Side-chain substitutions in a minibinder directed at GroES

The site considered here, on the bacterial co-chaperonin GroES, poses a problem of mixed chemistry. Nonpolar side chains lie among charged ones, and strands and loops present backbone groups that need hydrogen bonds from either water or a partner. A binder has to compensate for the water it displaces from each kind of surface.

The target sequence was: MKVKPLGERLLIKPIIEEKKTAGGIVLPDAAKEKPMKAEIVEVGKLPEDCQLKVGDKVIYNKYSGTEIKIDDEDYIIIDVSDILAKIEE

The starting design, a minibinder of 79 residues, was: SNEEEMVEVPIDPGGKARIIFLVKYAEKAERLIEFVDMNIEVAKKEPEYRKYLRNFEDARRQLMRIYERLKKKEEEENQ

This is the structural model for those sequences.
């Protein structure tokens, strides 16, 4: 089953790591926002100047977006505006 | 209106890995400055992260300039 986000949203898959460090970035346990790592799996209708694409690794806030299950795996539908950063390697 | 701006933080001195902050509005720049400040504080305290301190400090300066420019522009548009 494939899910296509509507509007300026993304389908992301959270990347679960045992430590809060990933490739030289620190994901601090901030009081109100908890930055998390994910991969973009699908994109909706993104703005023309948007620099995010399928396959990008991104940092997002943990409680942003809507959690869904697809084939027993956890994903999140999230607005593009709730992506803090992308990671390029 | 605003174009999405990029601010890069190198995180691999020998490679091409980097964090790329994407900023279109002043509110986003403010949130990113908070995130960068957390990383600066960790880099000051943890020896293994000290090598990234200047990279995050550079990003903070760029984000602050972007924030101030966008804040002024947005205030003018709302007047």
């Amino acid at each position: 089953m494939k899910v296509k986000p509507l509007g300026e949203r993304l389908l992301i898959k959270p990347i679960i790591e045992e430590k809060k460090t990933a490739g030289g970035i620190v994901l601090p346990d901030a009081a109100k926002e908890k930055p998390m790592k994910a991969e973009i799996v699908e994109v909706g209708k993104l703005p023309e100047d948007c620099q995010l694409k399928v396959g990008d690794k991104v940092i997002y806030n943990k409680y942003s977006g809507t959690e869904i299950k697809i084939d027993d795996e956890d994903y999140i539908i999230i607005d593009v505006s709730d992506i803090l950063a992308k990671i390029e390697e | 209106s605003n174009e999405e701006e990029m601010v890069e933080v190198p995180i691999d001195p020998g490679g091409k890995a980097r964090i790329i902050f994407l900023v279109k509005y002043a509110e986003k720049a403010e949130r990113l400055i908070e995130f960068v400040d957390m990383n600066i504080e960790v880099a000051k305290k943890e020896p293994e992260y000290r090598k990234y301190l200047r990279n995050f400090e550079d990003a903070r300066r760029q984000l602050m300039r972007i924030y101030e420019r966008l804040k002024k522009k947005e205030e003018e548009e709302n007047q």

All structures and outcomes described here were computed, so each verdict reflects a predicted interface and no measured affinity. Every mutation was made in the binder, and each mutant was compared with the parent, meaning the best design up to that point.

Mutant 1. I20E altered the binder's second strand, where the isoleucine shared a backbone hydrogen bond with target K86 and rested against target K86 and E88. Predicted affinity fell sharply. The mutant could not be placed reliably on the target, so its contacts were unknown. A carboxylate here would plausibly be repelled by target E88, and glutamate also favors a strand less than isoleucine does.

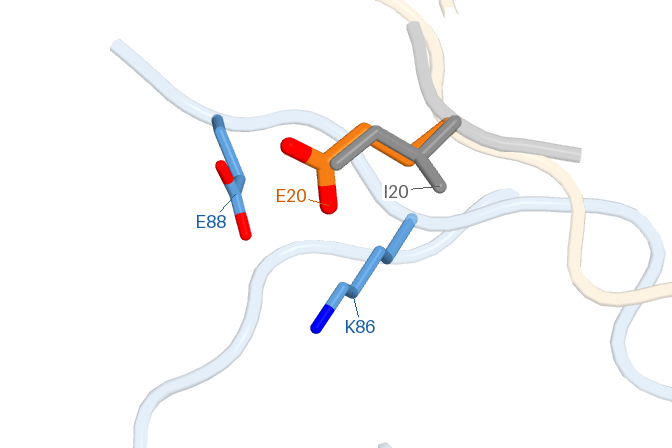
I20E laid onto the parent's pose, with the old side chain in gray, the new one in orange and target K86 and E88 in blue. Dashes in these pictures mark polar contacts in a single prediction; the text follows the consensus of the predictions, so the two can differ.

Mutant 2. Y49N, in the second helix, replaced a tyrosine that hydrogen-bonded to target T21 and lay against target T21 and V26. Predicted affinity was essentially unchanged, and the parent was kept. The asparagine only grazed target G24 and V26, which suggested that the ring and its hydrogen bond had contributed little overall.

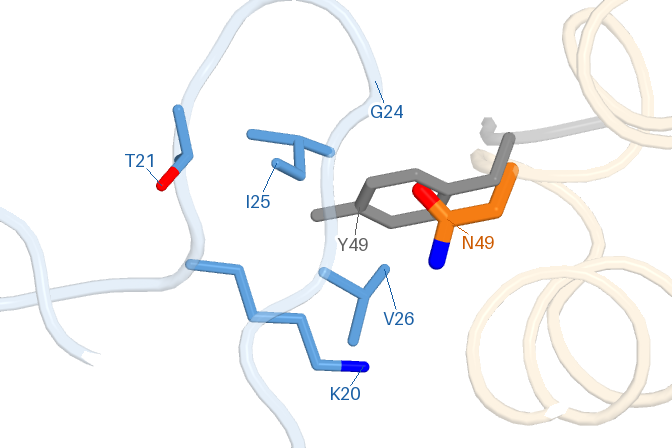
Y49N with target K20, T21, G24, I25 and V26.

Mutant 3. Binder L22, on the second strand, made a nonpolar contact with target L52. With L22E, predicted affinity fell steeply, and no trustworthy bound arrangement emerged. The likely cause was the cost of stripping water from a charge beside a hydrocarbon side chain that could offer it no polar partner.

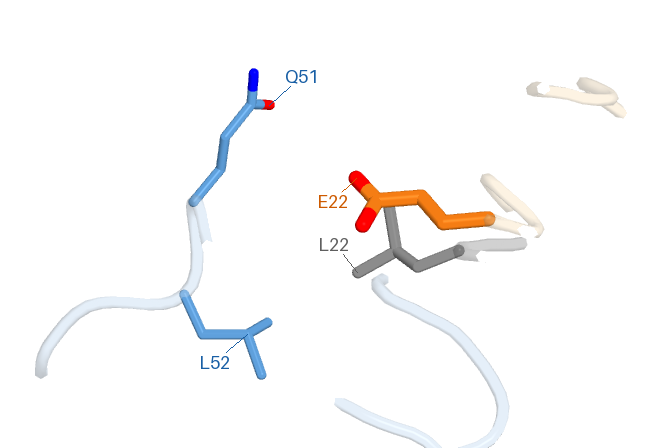
L22E with target Q51 and L52.

Mutant 4. K24R exchanged one basic residue for another in the loop after the second strand, where the lysine formed a salt bridge with target D49. Predicted affinity rose, and the mutant became the parent. Arginine kept the salt bridge and also leaned on target P47. Its longer reach and flat guanidinium group probably allowed it to serve both partners at once.

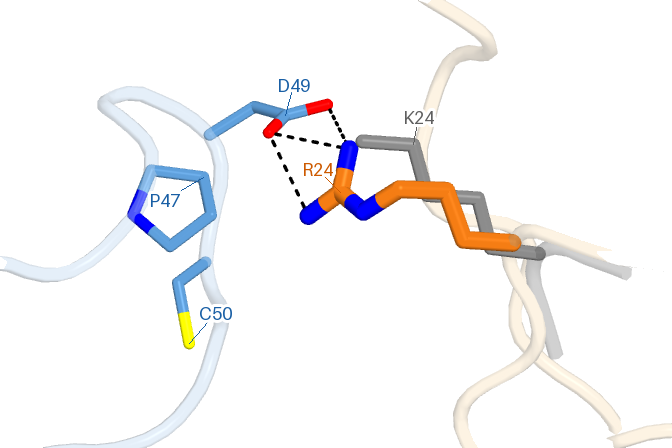
K24R with target P47, D49 and C50.

Mutant 5. E4L changed a loop residue near the binder's amino terminus. The glutamate had hydrogen-bonded through its backbone to target D49 and through its side chain to the backbone of target Q51. A large fall in predicted affinity followed. Leucine kept the bond to target D49 and packed against that residue, but lost the bond to target Q51. Binder L22 also parted from target Q51, and binder R24 from target P47. In this parent, the new packing apparently did not repay these losses.

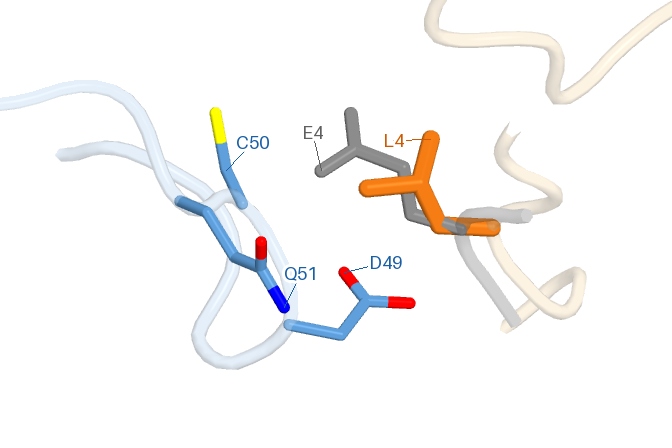
E4L with target D49, C50 and Q51.

Mutant 6. E27R reversed the charge of a first-helix residue that had no persistent contact with the target. Predicted affinity held steady, and the mutation was not retained. The arginine found no lasting partner either, as would be expected for a position facing solvent.

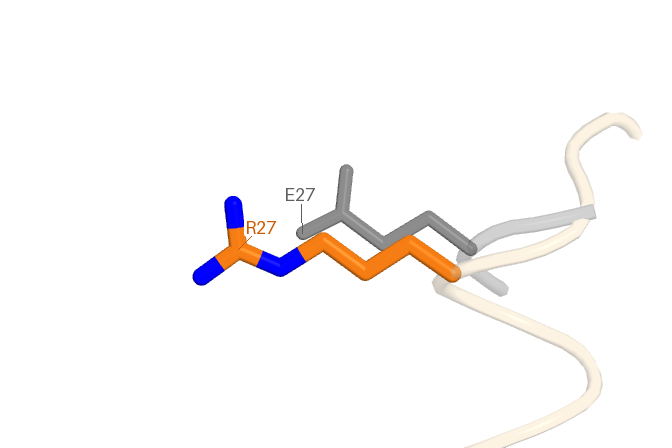
E27R, with no target residue near enough to be drawn.

Mutant 7. F35A removed an aromatic ring from the first helix, where it had been seated against target I25 and P35. Predicted affinity fell far below that of the parent. Alanine made no stable contact, and binder N39 lost both its packing on target V26 and its hydrogen bond to that residue's backbone. A close approach of like charges, binder E34 and target E33, also disappeared, evidently without compensating. The large side chain probably filled a nonpolar space and helped to position the adjoining target loop.

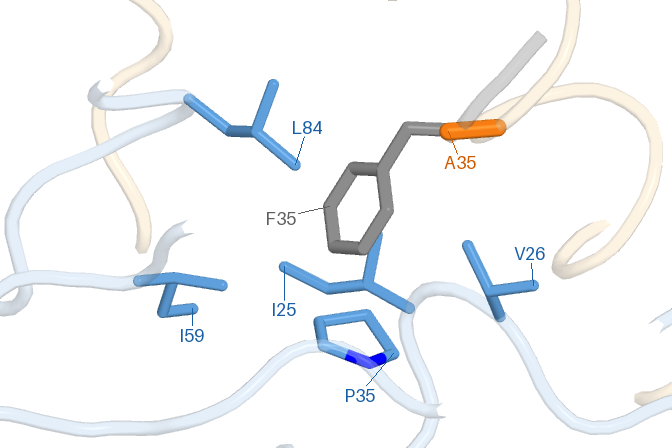
F35A with target I25, V26, P35, I59 and L84.

Mutant 8. E4I put a β-branched residue in place of the loop glutamate that bonded to target D49 and Q51. The fall in predicted affinity was severe, and the modelled placement was too uncertain to explain it. Isoleucine cannot form a side-chain hydrogen bond, and branching so near the backbone may also have constrained the loop.

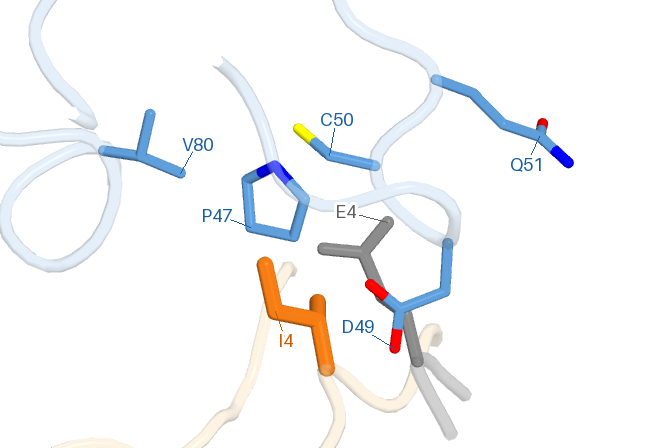
E4I with target P47, D49, C50, Q51 and V80.

Mutant 9. Binder V42, in the first helix, touched target V26, and V42I enlarged it by one carbon. There was no appreciable change in predicted affinity, so valine stayed. Isoleucine reached target P28 as well as V26, while binder N39 ceased to pack against target V26. The gain and the loss may have cancelled.

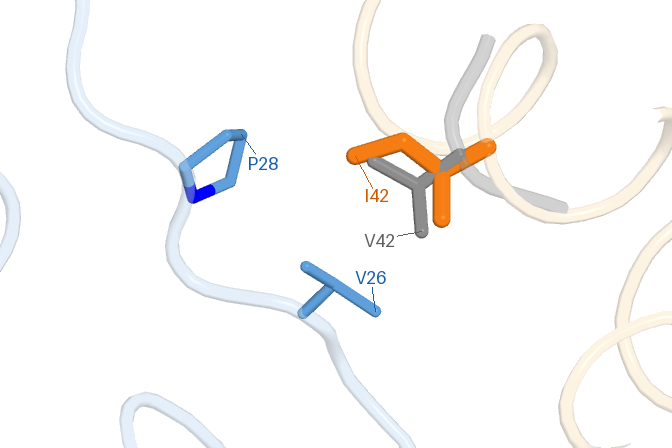
V42I with target V26 and P28.

Mutant 10. R24N substituted a short, neutral amide for the loop arginine that paired with target D49 and rested on target P47. Predicted affinity fell markedly. Asparagine scarcely reached target D49, and the backbone of binder E4 lost its hydrogen bond to the same residue. Taken with the lysine and arginine results, this implied that the position needed a long, positively charged side chain.

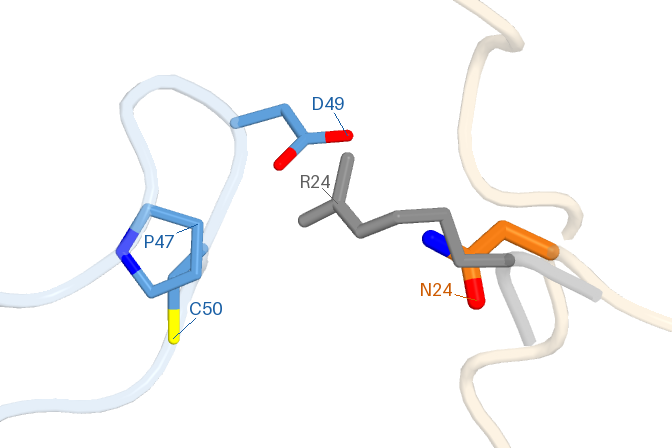
R24N with target P47, D49 and C50.

Mutant 11. L32A reduced a first-helix side chain, previously packed against target L84, to a methyl group. Predicted affinity rose, and the mutation was carried forward with K24R. Alanine only brushed target L84, but binder F21 now packed against it. Binder I11 gained a backbone hydrogen bond with target G24 and contact with target I25, although binder R24 left target P47. Removing bulk seemed to let neighboring parts of the binder settle more closely onto the target.

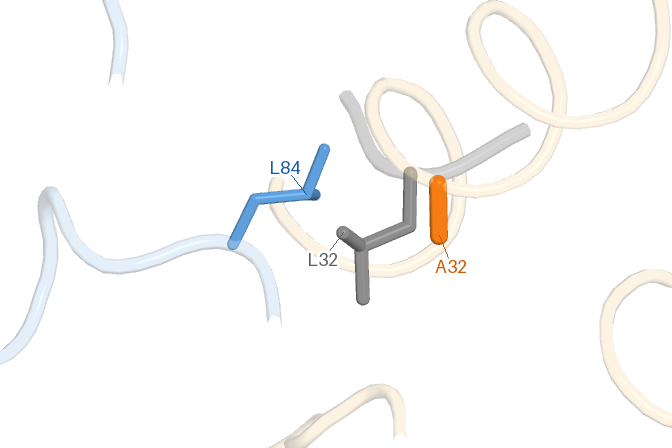
L32A with target L84.

Mutant 12. In the new parent, binder F35 contacted target L27, P35, I59 and L84. F35L left predicted affinity about where it was and was not adopted. Leucine lay against target I25, L27 and L84. Binder I19 gained contact with target I59 and I87, and binder N39 with target I25, whereas binder I11 lost its newly acquired interactions. Unlike alanine, leucine was apparently large enough to sustain the nonpolar cluster, so aromaticity seemed dispensable.

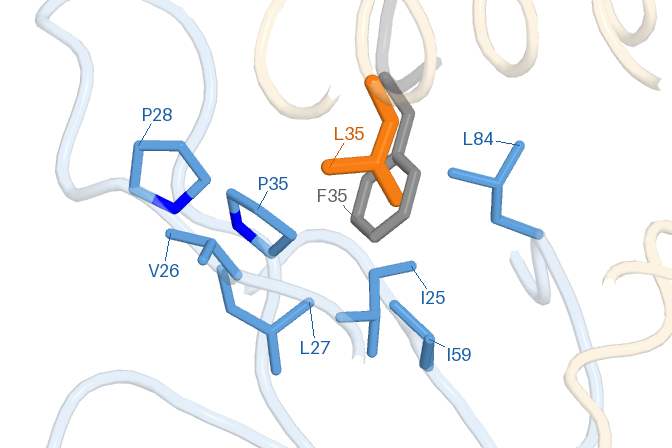
F35L with target I25, V26, L27, P28, P35, I59 and L84.

Mutant 13. A17G deleted the methyl group of a loop residue just before the second strand, which had only glancing contact with target A22, E88 and E89. Predicted affinity hardly moved, and the parent stood. Glycine still skirted target E88 and E89, suggesting that the methyl had done little.

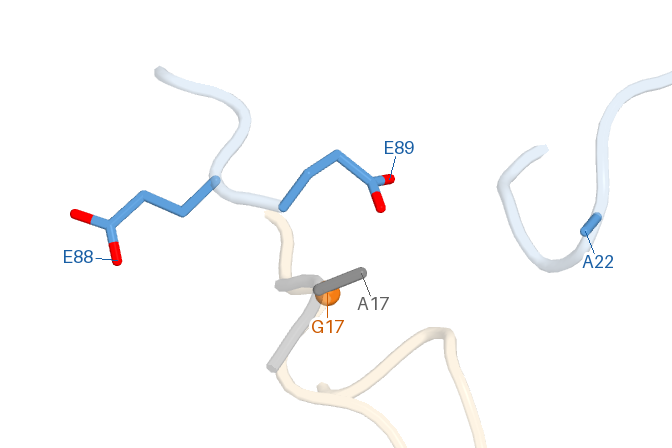
A17G with target A22, E88 and E89.

Mutant 14. Y49W placed a larger ring in the second helix, where the tyrosine now lay against target G24 and V26. Predicted affinity fell. Tryptophan sat against target G23 and G24, and binder I11 lost its backbone bond with target G24. Because the small asparagine had been tolerated earlier, the indole more likely disturbed this target loop than removed an essential contact.

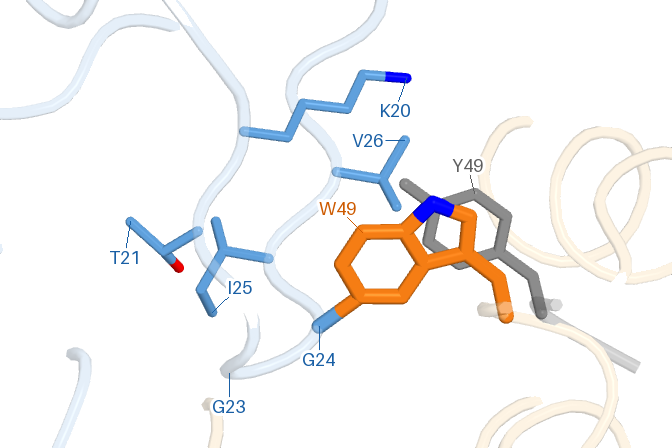
Y49W with target K20, T21 and G23 to V26.

Mutant 15. A17S added a hydroxyl to the loop alanine at the fringe of target A22, E88 and E89. The mutant roughly matched the parent in predicted affinity and was set aside. Serine made only faint contact with target E88 and E89. The position thus appeared indifferent among the small residues tried.

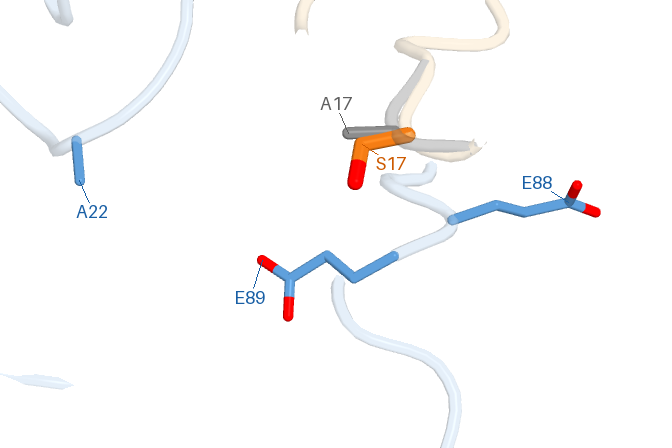
A17S with target A22, E88 and E89.

Mutant 16. E4K reversed the charge of the glutamate that still hydrogen-bonded to target D49 and Q51. Predicted affinity fell by a wide margin. A bond from lysine to the backbone of target D49 replaced the original bonds, and binder L22 lost contact with target Q51, while binder M38 gained contact with target A31. Lysine formed no salt bridge with the nearby aspartate, so local geometry probably mattered more than opposite charge.

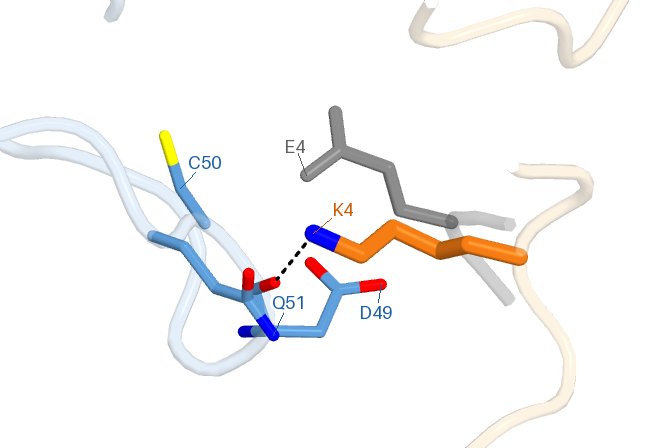
E4K with target D49, C50 and Q51.

Mutant 17. R18L changed a second-strand residue whose backbone was hydrogen-bonded to that of target E88. The result was a pronounced fall in predicted affinity. Leucine held no consistent contact, binder M6 and L22 separated from target Q51, and binder K28 lost its bond to the backbone of target S81. Such scattered losses suggested a shift of the whole binder. Arginine, which had formed a salt bridge with target E88 in the starting design, may have helped to align the strand electrostatically.

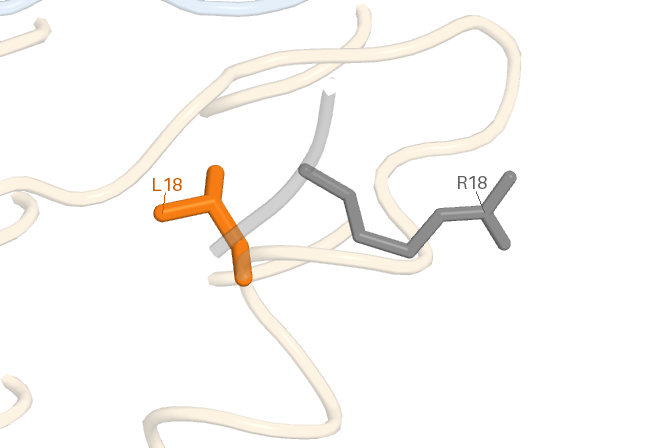
R18L with the parent laid onto the mutant's pose and no target residue near enough to be drawn.

Mutant 18. E48D shortened an acidic residue of the second helix that had no regular partner on the target. Predicted affinity stayed level, and glutamate was retained. Aspartate did form a salt bridge with target K20, but exposed ion pairs often yield little once lost hydration and mobility are counted, as may have happened here.

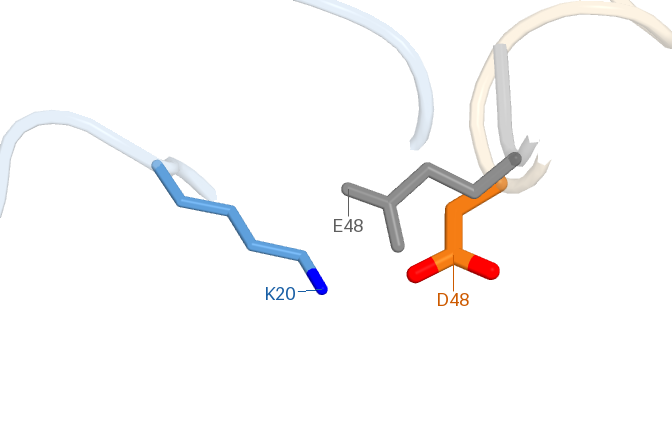
E48D with target K20.

Mutant 19. E4L was made in the parent carrying both K24R and L32A, again replacing the glutamate bonded to target D49 and Q51. Predicted affinity rose, and the mutation was kept. Leucine preserved the backbone bond to target D49 and packed against target C50 as well as D49. Binder M6 and L22 lost contact with target Q51, and binder I20 no longer packed against target K86. The two leucine mutants differed only by L32A, which had presumably reseated the binder so that this side chain could reach a better fit.

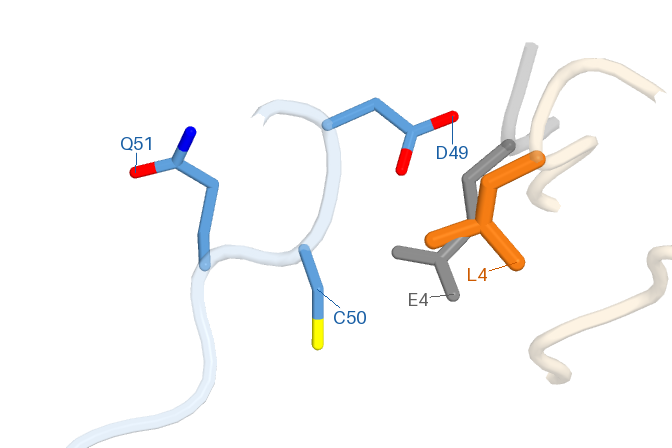
E4L with target D49, C50 and Q51.

The best design of the series combined E4L, K24R and L32A. Its interface was modelled with confidence, and its predicted affinity was far above that of the starting design.

Its sequence was: SNELEMVEVPIDPGGKARIIFLVRYAEKAERAIEFVDMNIEVAKKEPEYRKYLRNFEDARRQLMRIYERLKKKEEEENQ

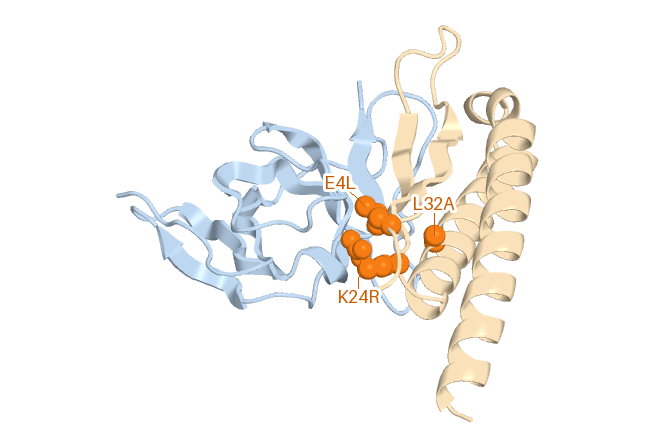
The final complex, with the target in pale blue, the binder in pale orange and the side chains that differ from the start as orange spheres.

Overall, the predictions favored a binder whose second strand paired with the target, through backbone hydrogen bonds from binder R18, I20 and L22 to target E88, K86 and L84, respectively. Nonpolar side chains were preferred to glutamate at binder positions 20 and 22, and arginine to leucine at 18. Beside this strand, binder position 35 called for a sizeable hydrophobic residue, either phenylalanine or leucine. Binder position 24 called for a long cation facing target D49, with arginine the best of those tried.

Alanine was favored over leucine at binder position 32, and only in its presence did leucine outperform glutamate at position 4, so a mutation's value depended on its background. The predictions argued against isoleucine or lysine at binder position 4, each tried in a single parent, and against tryptophan at 49 or short side chains at 24 and 35. The substitutions at binder positions 17, 27, 42 and 48 made little difference to predicted affinity, even when they added a contact.